# Shaping a nanobody against a cupin domain

Target, a cupin type-2 domain-containing protein from Pseudomonadota: MPFFKLDEIPGAVVAPGHSTAYGPTITGDELEIGWYTEPKGTGAKAHHHKSEQMMLVVSGRLRMRIADETREIGPGEVALILSDQEHEQIALEEGTRFVSFKTSTGQVPDGE

Starting binder, a nanobody (VHH): QVQLVESGGGLVQSGDSLRLSCTASGRSIKYMLLGWYRQAPGKRRELVADINAIGITNYADSVKGRFTISRDNTKDTVYLQMNSLKPEDTAVYYCNAYDFEVSEDYWGKGTQVTVSS

In silico complex, binder last:
């Protein structure tokens, strides 16, 4: 069934040990989408991964560092994280929520 | 800026319980990712458990169901309750706090846990 309601999907910590982002994830063959909440003053430790990622802020505000560039991004703004780019983030406001798009493990097996 | 002090380690027998405590000073841990890591001789330091600012926990597979991490932000303290201890749990246990505001880890000096058969 190709239709989903995000509020009916159980949430999880996105990257345990590295991130405080929490919410549901849907994984297709080539793409992954996440709908995440980031508690104010928390975020994701500096890390990198093979998957290319985009993050669209829907509410609140994130401070993002991607490679050597740091920006605050708010609703309607997008961060593009290319494969293996180091990045980190922190939520600056209560109610910070964002959509995360990643290339799926279906294209590159997880752990390889 | 943040100093972490572990306590509660010791020598116990297989099947026993221990409770580790780690108290922070310098800054509030309210928004930090808190964790316990361990390092056995000749091995890399590994994550045992962590707990984020809203109380969501994560555990290494080897300790699930036996260990429980908790936090008390009013005392700036994180705990690790270790039940049903096994000889393979023998290690130095380190408290860790990650501060997202400055992107820094803080580490305690560690406490030895030794489990005899």
């Amino acid at each position: 069934m190709p239709f989903f309601k995000l509020d009916e999907i159980p949430g999880a910590v996105v990257a345990p040990g590295h991130s405080t982002a929490y919410g549901p994830t849907i994984t297709g063959d080539e793409l992954e989408i996440g709908w995440y909440t980031e508690p104010k003053g928390t975020g994701a430790k500096a890390h990198h991964h093979k998957s290319e990622q985009m993050m669209l802020v829907v509410s609140g505000r994130l401070r993002m560092r991607i490679a050597d560039e740091t920006r605050e991004i708010g609703p309607g703004e997008v961060a593009l994280i290319l494969s293996d780019q180091e990045h980190e983030q922190i939520a600056l406001e209560e109610g910070t929520r964002f959509v995360s798009f990643k290339t799926s493990t279906g294209q590159v097996p997880d752990g390889e | 800026q943040v100093q972490l002090v572990e306590s509660g380690g010791g020598l116990v027998q297989s099947g026993d319980s221990l409770r580790l405590s780690c108290t922070a000073s310098g800054r509030s841990i309210k928004y930090m990712l808190l964790g316990w890591y361990r390092q056995a001789p000749g091995k890399r330091r590994e994550l045992v458990a962590d707990i984020n600012a809203i109380g969501i926990t994560n555990y290494a597979d080897s300790v699930k169901g036996r260990f429980t991490i908790s936090r008390d932000n009013t005392k700036d303290t994180v705990y690790l309750q270790m039940n049903s201890l096994k000889p393979e749990d023998t290690a130095v246990y380190y408290c860790n706090a990650y501060d997202f505001e400055v992107s820094e880890d803080y580490w305690g000096k560690g406490t030895q846990v030794t489990v005899s058969s």

The target site combines loop residues (Val13, Pro16, Gly17, Thr20, Tyr22, Pro39 and Gly41 through Ala46) with strand residues (Arg63, Glu88, Gln89 and Ile90). Numbering is sequential along each chain and follows no antibody scheme. All structures and outcomes here are computed predictions about the interface, not measurements.

Each candidate makes one or more swaps in the template, the best binder so far, and is compared with it. The first template is the starting nanobody, which the prediction cannot place reliably on the target.

## Candidate 1

Q: What does A53P do in CDR2?

A: The modelled interface improves. The binder now settles into a definite position, with its Pro53 against the target's Thr42. Proline restricts the backbone, which may hold the loop in a suitable shape. This becomes the template.

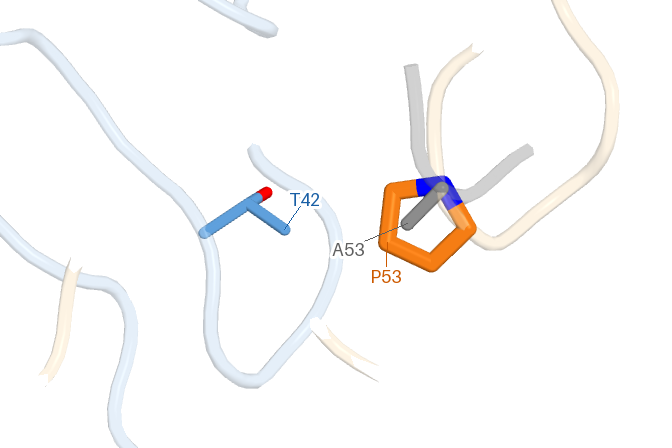
A53P beside the target's Thr42, with the old side chain gray, the new one orange and target residues blue. Here and below, any dashes link polar atoms that lie close in one sampled model; a bond that most other predictions lack is treated as absent in the text.

## Candidate 2

Q: How does F100Y, which adds a hydroxyl in CDR3, fare?

A: Predicted affinity is lower. The binder's Phe100 nestles among the target's Thr20, Thr42, Gly43, Ala44 and Ile90, whereas the tyrosine version cannot be placed reliably. The niche may lack room or a partner for the hydroxyl. Phe100 stays.

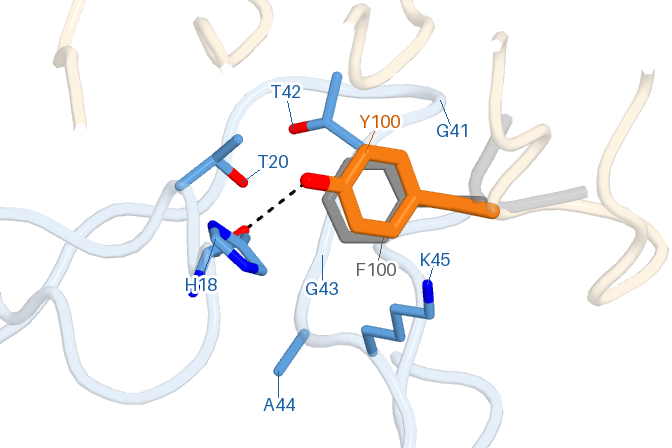
F100Y with target residues including Thr20, Thr42, Gly43 and Ala44.

## Candidate 3

Q: What follows from Y98F, which removes a hydroxyl in CDR3?

A: Predicted affinity is about the same. Either ring lies against the target's Lys45, so the hydroxyl seems dispensable. The template keeps Tyr98.

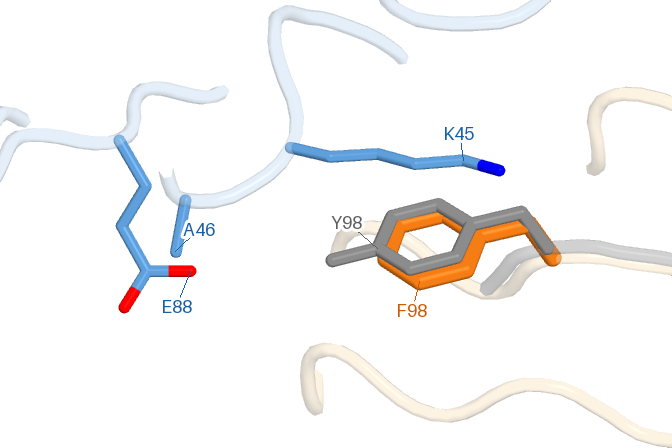
Y98F near the target's Lys45, Ala46 and Glu88.

## Candidate 4

Q: What is the effect of L33Q in CDR1?

A: It is expected to reduce affinity. The binder's Leu33 rests on the target's Gly17 and Thr20, and with glutamine the docking becomes uncertain. A polar amide probably replaces this nonpolar contact poorly. Leu33 stays.

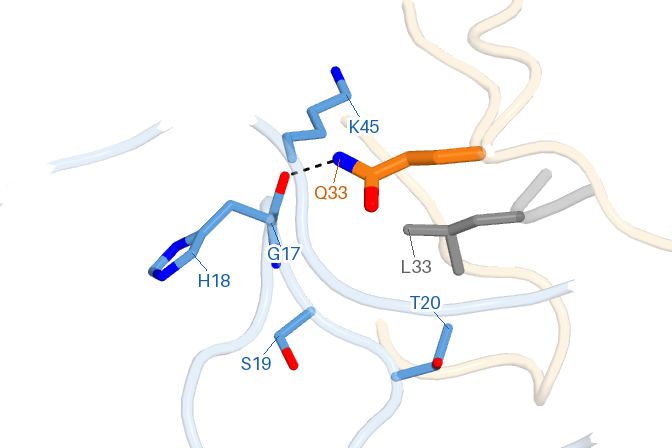
L33Q with target residues including Gly17 and Thr20.

## Candidate 5

Q: And L33P, at the same position?

A: The modelled interface deteriorates sharply, again leaving no dependable docking. Proline is nonpolar, but it may lack leucine's reach toward the target's Gly17 and Thr20, and may distort the backbone. It is not adopted.

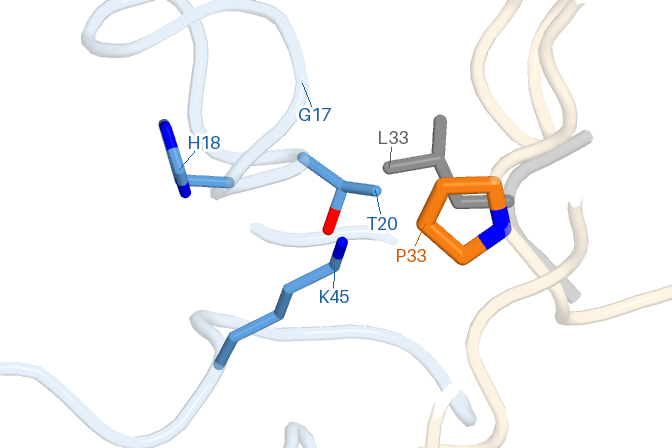
L33P near the target's Gly17, His18, Thr20 and Lys45.

## Candidate 6

Q: What happens when N52P puts a second proline in CDR2?

A: The swap is predicted to stabilize the complex. Yet the binder's Pro52 only grazes the target's Thr20, which Asn52 leaned on. Binder Leu33 also leaves target Gly17, and binder Ile54 draws back from target Tyr22 and Pro39. These contacts do not explain the gain, though a stiffer loop might. This is the new template.

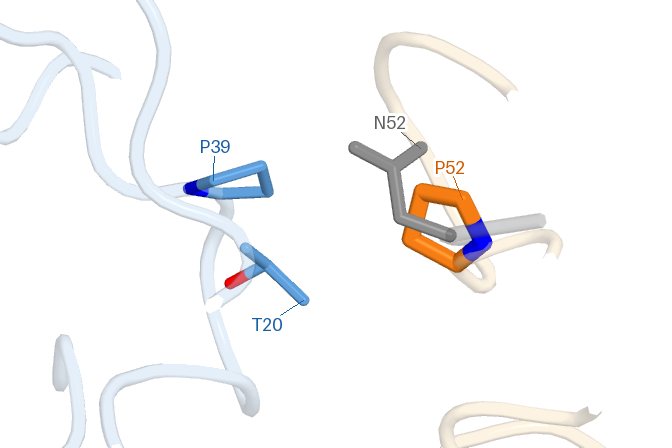
N52P near the target's Thr20 and Pro39.

## Candidate 7

Q: How does the combination I54V+N58V+N96T+V102A compare?

A: Predicted affinity is much higher. In CDR2, Val54 sits against the target's Pro39, which Ile54 only brushed. Val58 keeps Asn58's contacts with the target's Val13 and Pro16, plausibly suiting that nonpolar patch better.

In CDR3, Thr96 gives up Asn96's faint contact with target Lys45, position 102 makes no lasting contact before or after, and Glu101 loses a backbone hydrogen bond to target Arg63. No single swap can be credited, and all four enter the template.

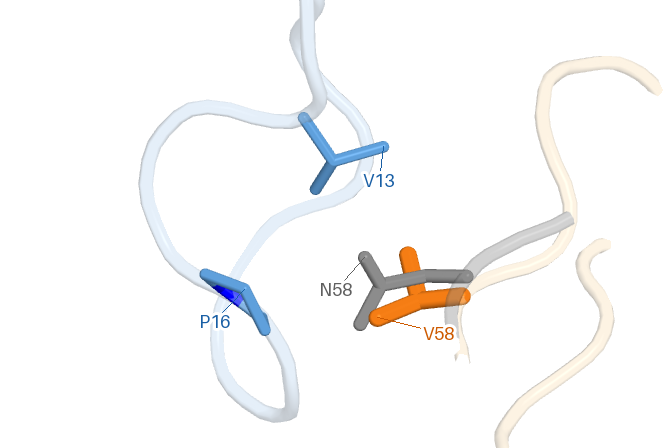
N58V beside the target's Val13 and Pro16.

## Candidate 8

Q: What comes of V54F+I56D+V58N+Y98F?

A: The set is predicted to destabilize the complex greatly, and the binder's placement becomes uncertain. In the template, Val54 meets the target's Pro39, Ile56 its Val13 and Tyr22, Val58 its Val13 and Pro16, and Tyr98 its Lys45. Y98F alone was neutral earlier, so suspicion falls on CDR2, where added bulk, charge and polarity face a largely nonpolar surface. None of the swaps is kept.

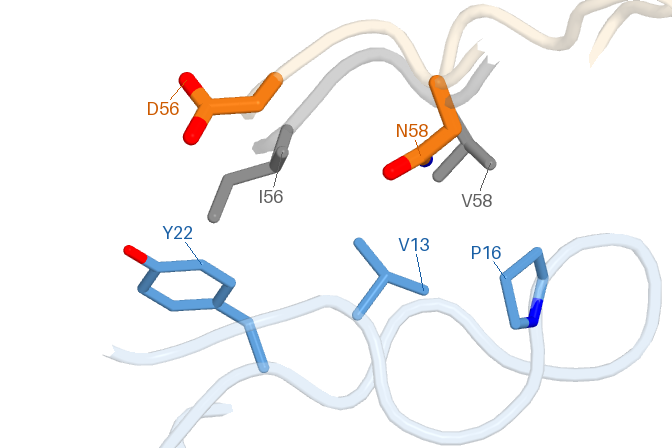
V58N and I56D with the target's Val13, Pro16 and Tyr22.

## Candidate 9

Q: How does F100H, a smaller and more polar ring, perform?

A: Predicted affinity is far lower. The binder's His100 still touches the target's Thr42, Gly43 and Ile90 and hydrogen bonds to the Gly43 backbone, but loses Thr20 and Ala44. The bond apparently cannot make up for a poorer fit. Phe100 remains.

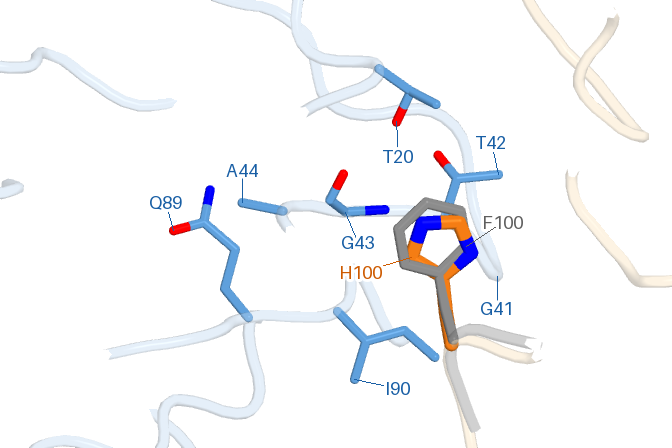
F100H among target residues including Thr20, Thr42, Gly43, Ala44 and Ile90.

## Candidate 10

Q: What does G55V do in CDR2?

A: It is expected to reduce affinity substantially. The binder's Val55 presses on the target's Pro39, which Gly55 only skimmed, so added contact does not account for the result. The loop may need a backbone shape that glycine adopts most easily. Gly55 stays.

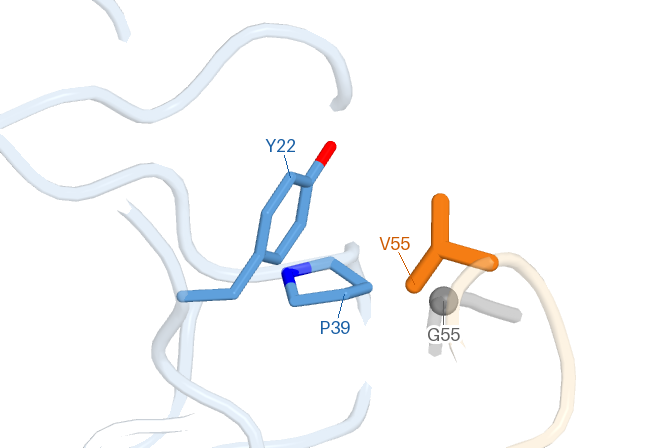
G55V near the target's Tyr22 and Pro39.

## Candidate 11

Q: What is the result of P52L+V54I+G55A+E101R?

A: The modelled interface deteriorates greatly. The binder's Leu52 makes fuller contact with target Thr20, and Ile54 adds target Tyr22 alongside Pro39. However, Ala55 has no lasting contact and Ile56 leaves target Val13. Arg101 still touches the target's Ile90 but forfeits Glu101's salt bridge to Arg63, bringing like charges near each other. That is a plausible cause, though the CDR2 swaps may share the blame. The template is unchanged.

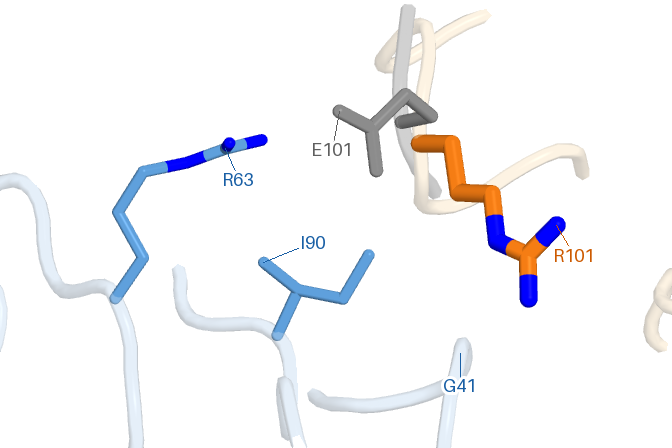
E101R with the target's Gly41, Arg63 and Ile90.

## Candidate 12

Q: How does G55W turn out?

A: Predicted affinity is much lower. Where Gly55 skimmed the target's Pro39, Trp55 touches Thr20, Tyr22 and Pro39 and hydrogen bonds to the Thr20 backbone. Meanwhile binder Leu33 loses target Thr20, and binder Ile56 loses target Val13. As with valine, a side chain here may disturb how the loop sits. Gly55 is retained.

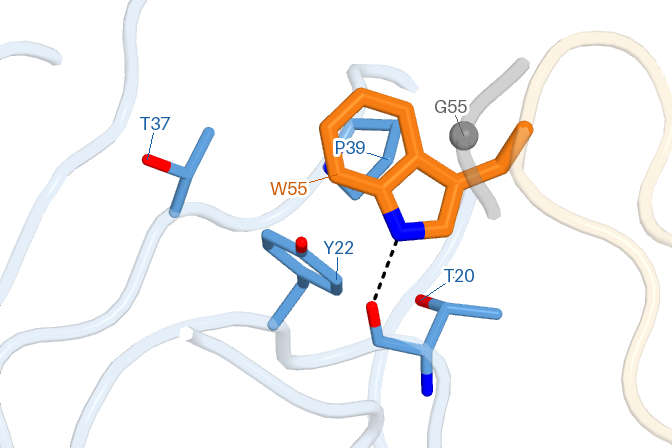
G55W with the target's Thr20, Tyr22, Thr37 and Pro39.

## Candidate 13

Q: What does Y31F in CDR1 change?

A: The modelled interface is essentially unchanged. Both rings make only glancing contact with the target's Gly41, so the hydroxyl probably matters little. Tyr31 stays.

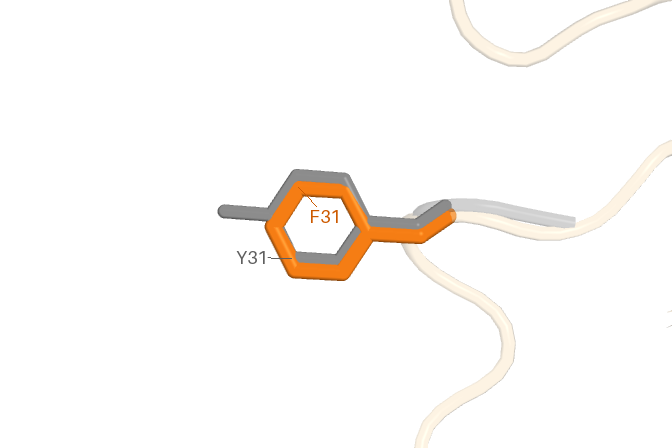
Y31F, with no target residue close enough to be drawn.

## Candidate 14

Q: What happens with F100N?

A: It is predicted to destabilize the complex markedly. The binder's Asn100 hydrogen bonds to the backbone of target Gly43 and Gln89, and binder Asp105 gains a salt bridge to target Lys45. But Asn100 touches only Thr42, Gly43 and Ile90, missing Thr20 and Ala44. Filling the niche seems to count for more than polar bonds, and Phe100 is kept.

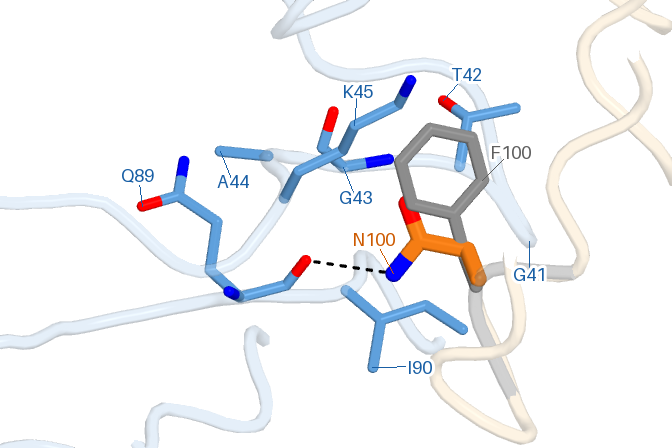
F100N with target residues including Thr42, Gly43, Gln89 and Ile90.

## Candidate 15

Q: How about F100L, which keeps the position nonpolar?

A: Predicted affinity is far lower. Of Phe100's target partners, Leu100 retains only Thr42 and Gly43. Elsewhere the binder's Leu33 reaches target Lys45, its Pro52 moves onto Thr20, and its Tyr98 hydrogen bonds to the Ala46 backbone. Even so, the niche appears to need a broad, flat ring as well as nonpolar character. The swap is dropped.

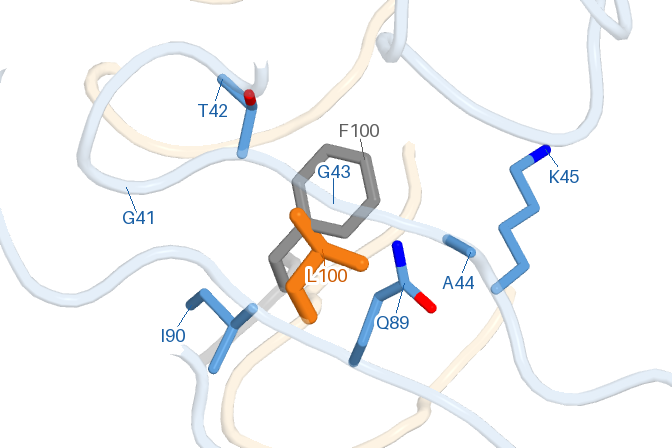
F100L with target residues including Thr42, Gly43, Ala44 and Ile90.

## Candidate 16

Q: What does Y98E do opposite the target's Lys45?

A: The modelled interface deteriorates severely, with no reliable docking left. Glutamate could in principle pair with lysine, but it removes the ring that lay against Lys45, probably the more useful feature. Tyr98 remains.

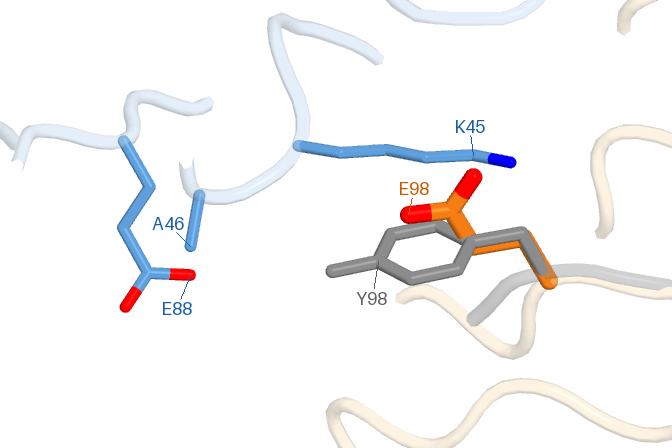
Y98E laid onto the earlier design's pose, near the target's Lys45, Ala46 and Glu88.

## Candidate 17

Q: And the shorter acid, Y98D?

A: It is expected to reduce affinity. The binder's Asp98 touches the target's Lys45 and forms a salt bridge with it, as does Asp105. Binder Phe100 also reaches Lys45, while binder Val54 leaves target Pro39. Charge pairing again seems a poor substitute for a ring, so Tyr98 stays.

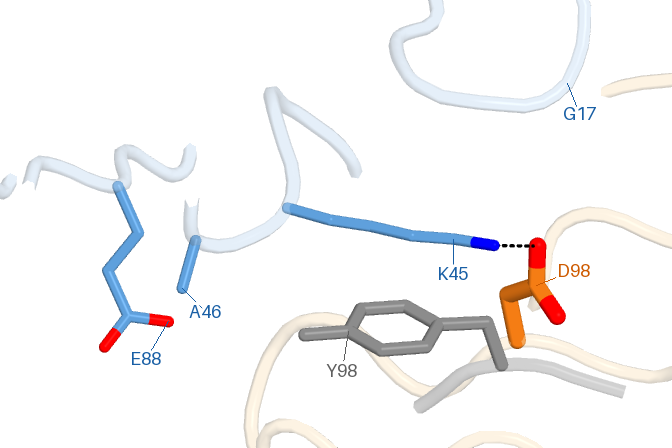
Y98D with the target's Gly17, Lys45, Ala46 and Glu88.

## Candidate 18

Q: What is the outcome of F100S?

A: Predicted affinity is much lower. The binder's Ser100 touches the target's Thr42 and Ile90 and hydrogen bonds to the Gly43 backbone, but loses Thr20 and Ala44. New links, a backbone hydrogen bond from binder Glu101 to target Arg63 and a salt bridge from binder Asp105 to target Lys45, apparently cannot offset an underfilled niche. Phe100 stays.

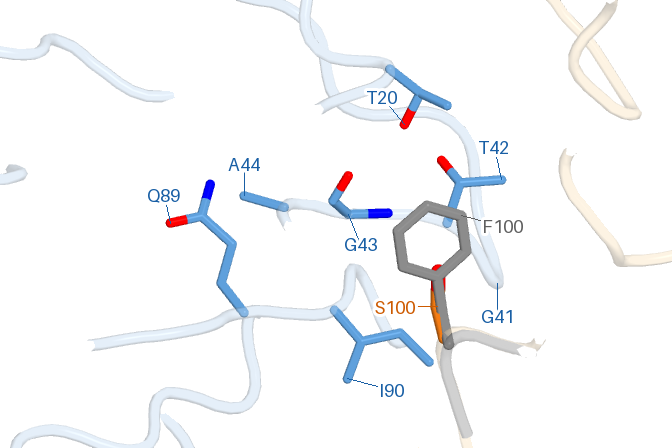
F100S among target residues including Thr20, Thr42, Gly43, Ala44 and Ile90.

## The final design

The best design is candidate 7, carrying N52P+A53P+I54V+N58V+N96T+V102A. Its interface is confidently modelled, and its predicted affinity is far higher than the starting nanobody's.

Final sequence: QVQLVESGGGLVQSGDSLRLSCTASGRSIKYMLLGWYRQAPGKRRELVADIPPVGITVYADSVKGRFTISRDNTKDTVYLQMNSLKPEDTAVYYCTAYDFEASEDYWGKGTQVTVSS

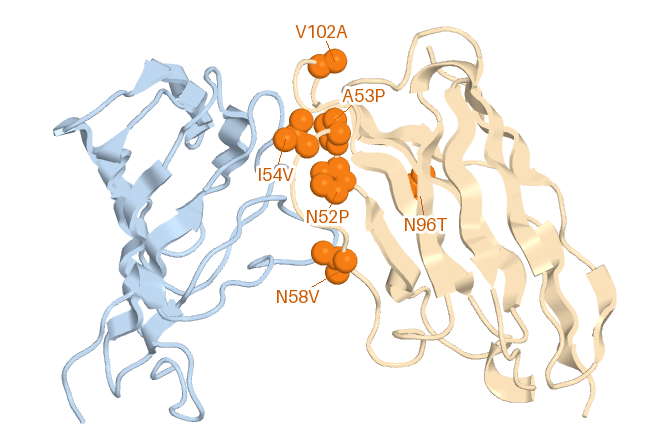
The final complex, with the target pale blue, the binder pale orange and side chains that differ from the start as orange spheres.

## What this target wants

In CDR3, the predictions favor Phe100 filling the niche formed by the target's Thr20, Thr42, Gly43, Ala44 and Ile90, and an aromatic residue at binder position 98 against target Lys45. Binder Glu101 pairs with target Arg63 and Ser103 hydrogen bonds to target Glu88, though neither was tested alone.

In CDR2, they favor Pro52, Pro53 against target Thr42, and glycine at 55. Aliphatic residues at 54, 56 and 58 cover the target's Pro39, Tyr22, Val13 and Pro16, although these were only changed in groups. CDR1's Leu33 rests on target Thr20. The framework's Leu47 on target Pro16 and CDR2's Asp50, bonded to the target's Gly17 backbone, complete the modelled interface but were never varied.

The predictions argue against replacing the binder's Phe100, placing an acid at 98, adding bulk at 55, or putting glutamine or proline at 33. On this surface, extra hydrogen bonds and salt bridges are not predicted to repay the loss of a well-fitted ring.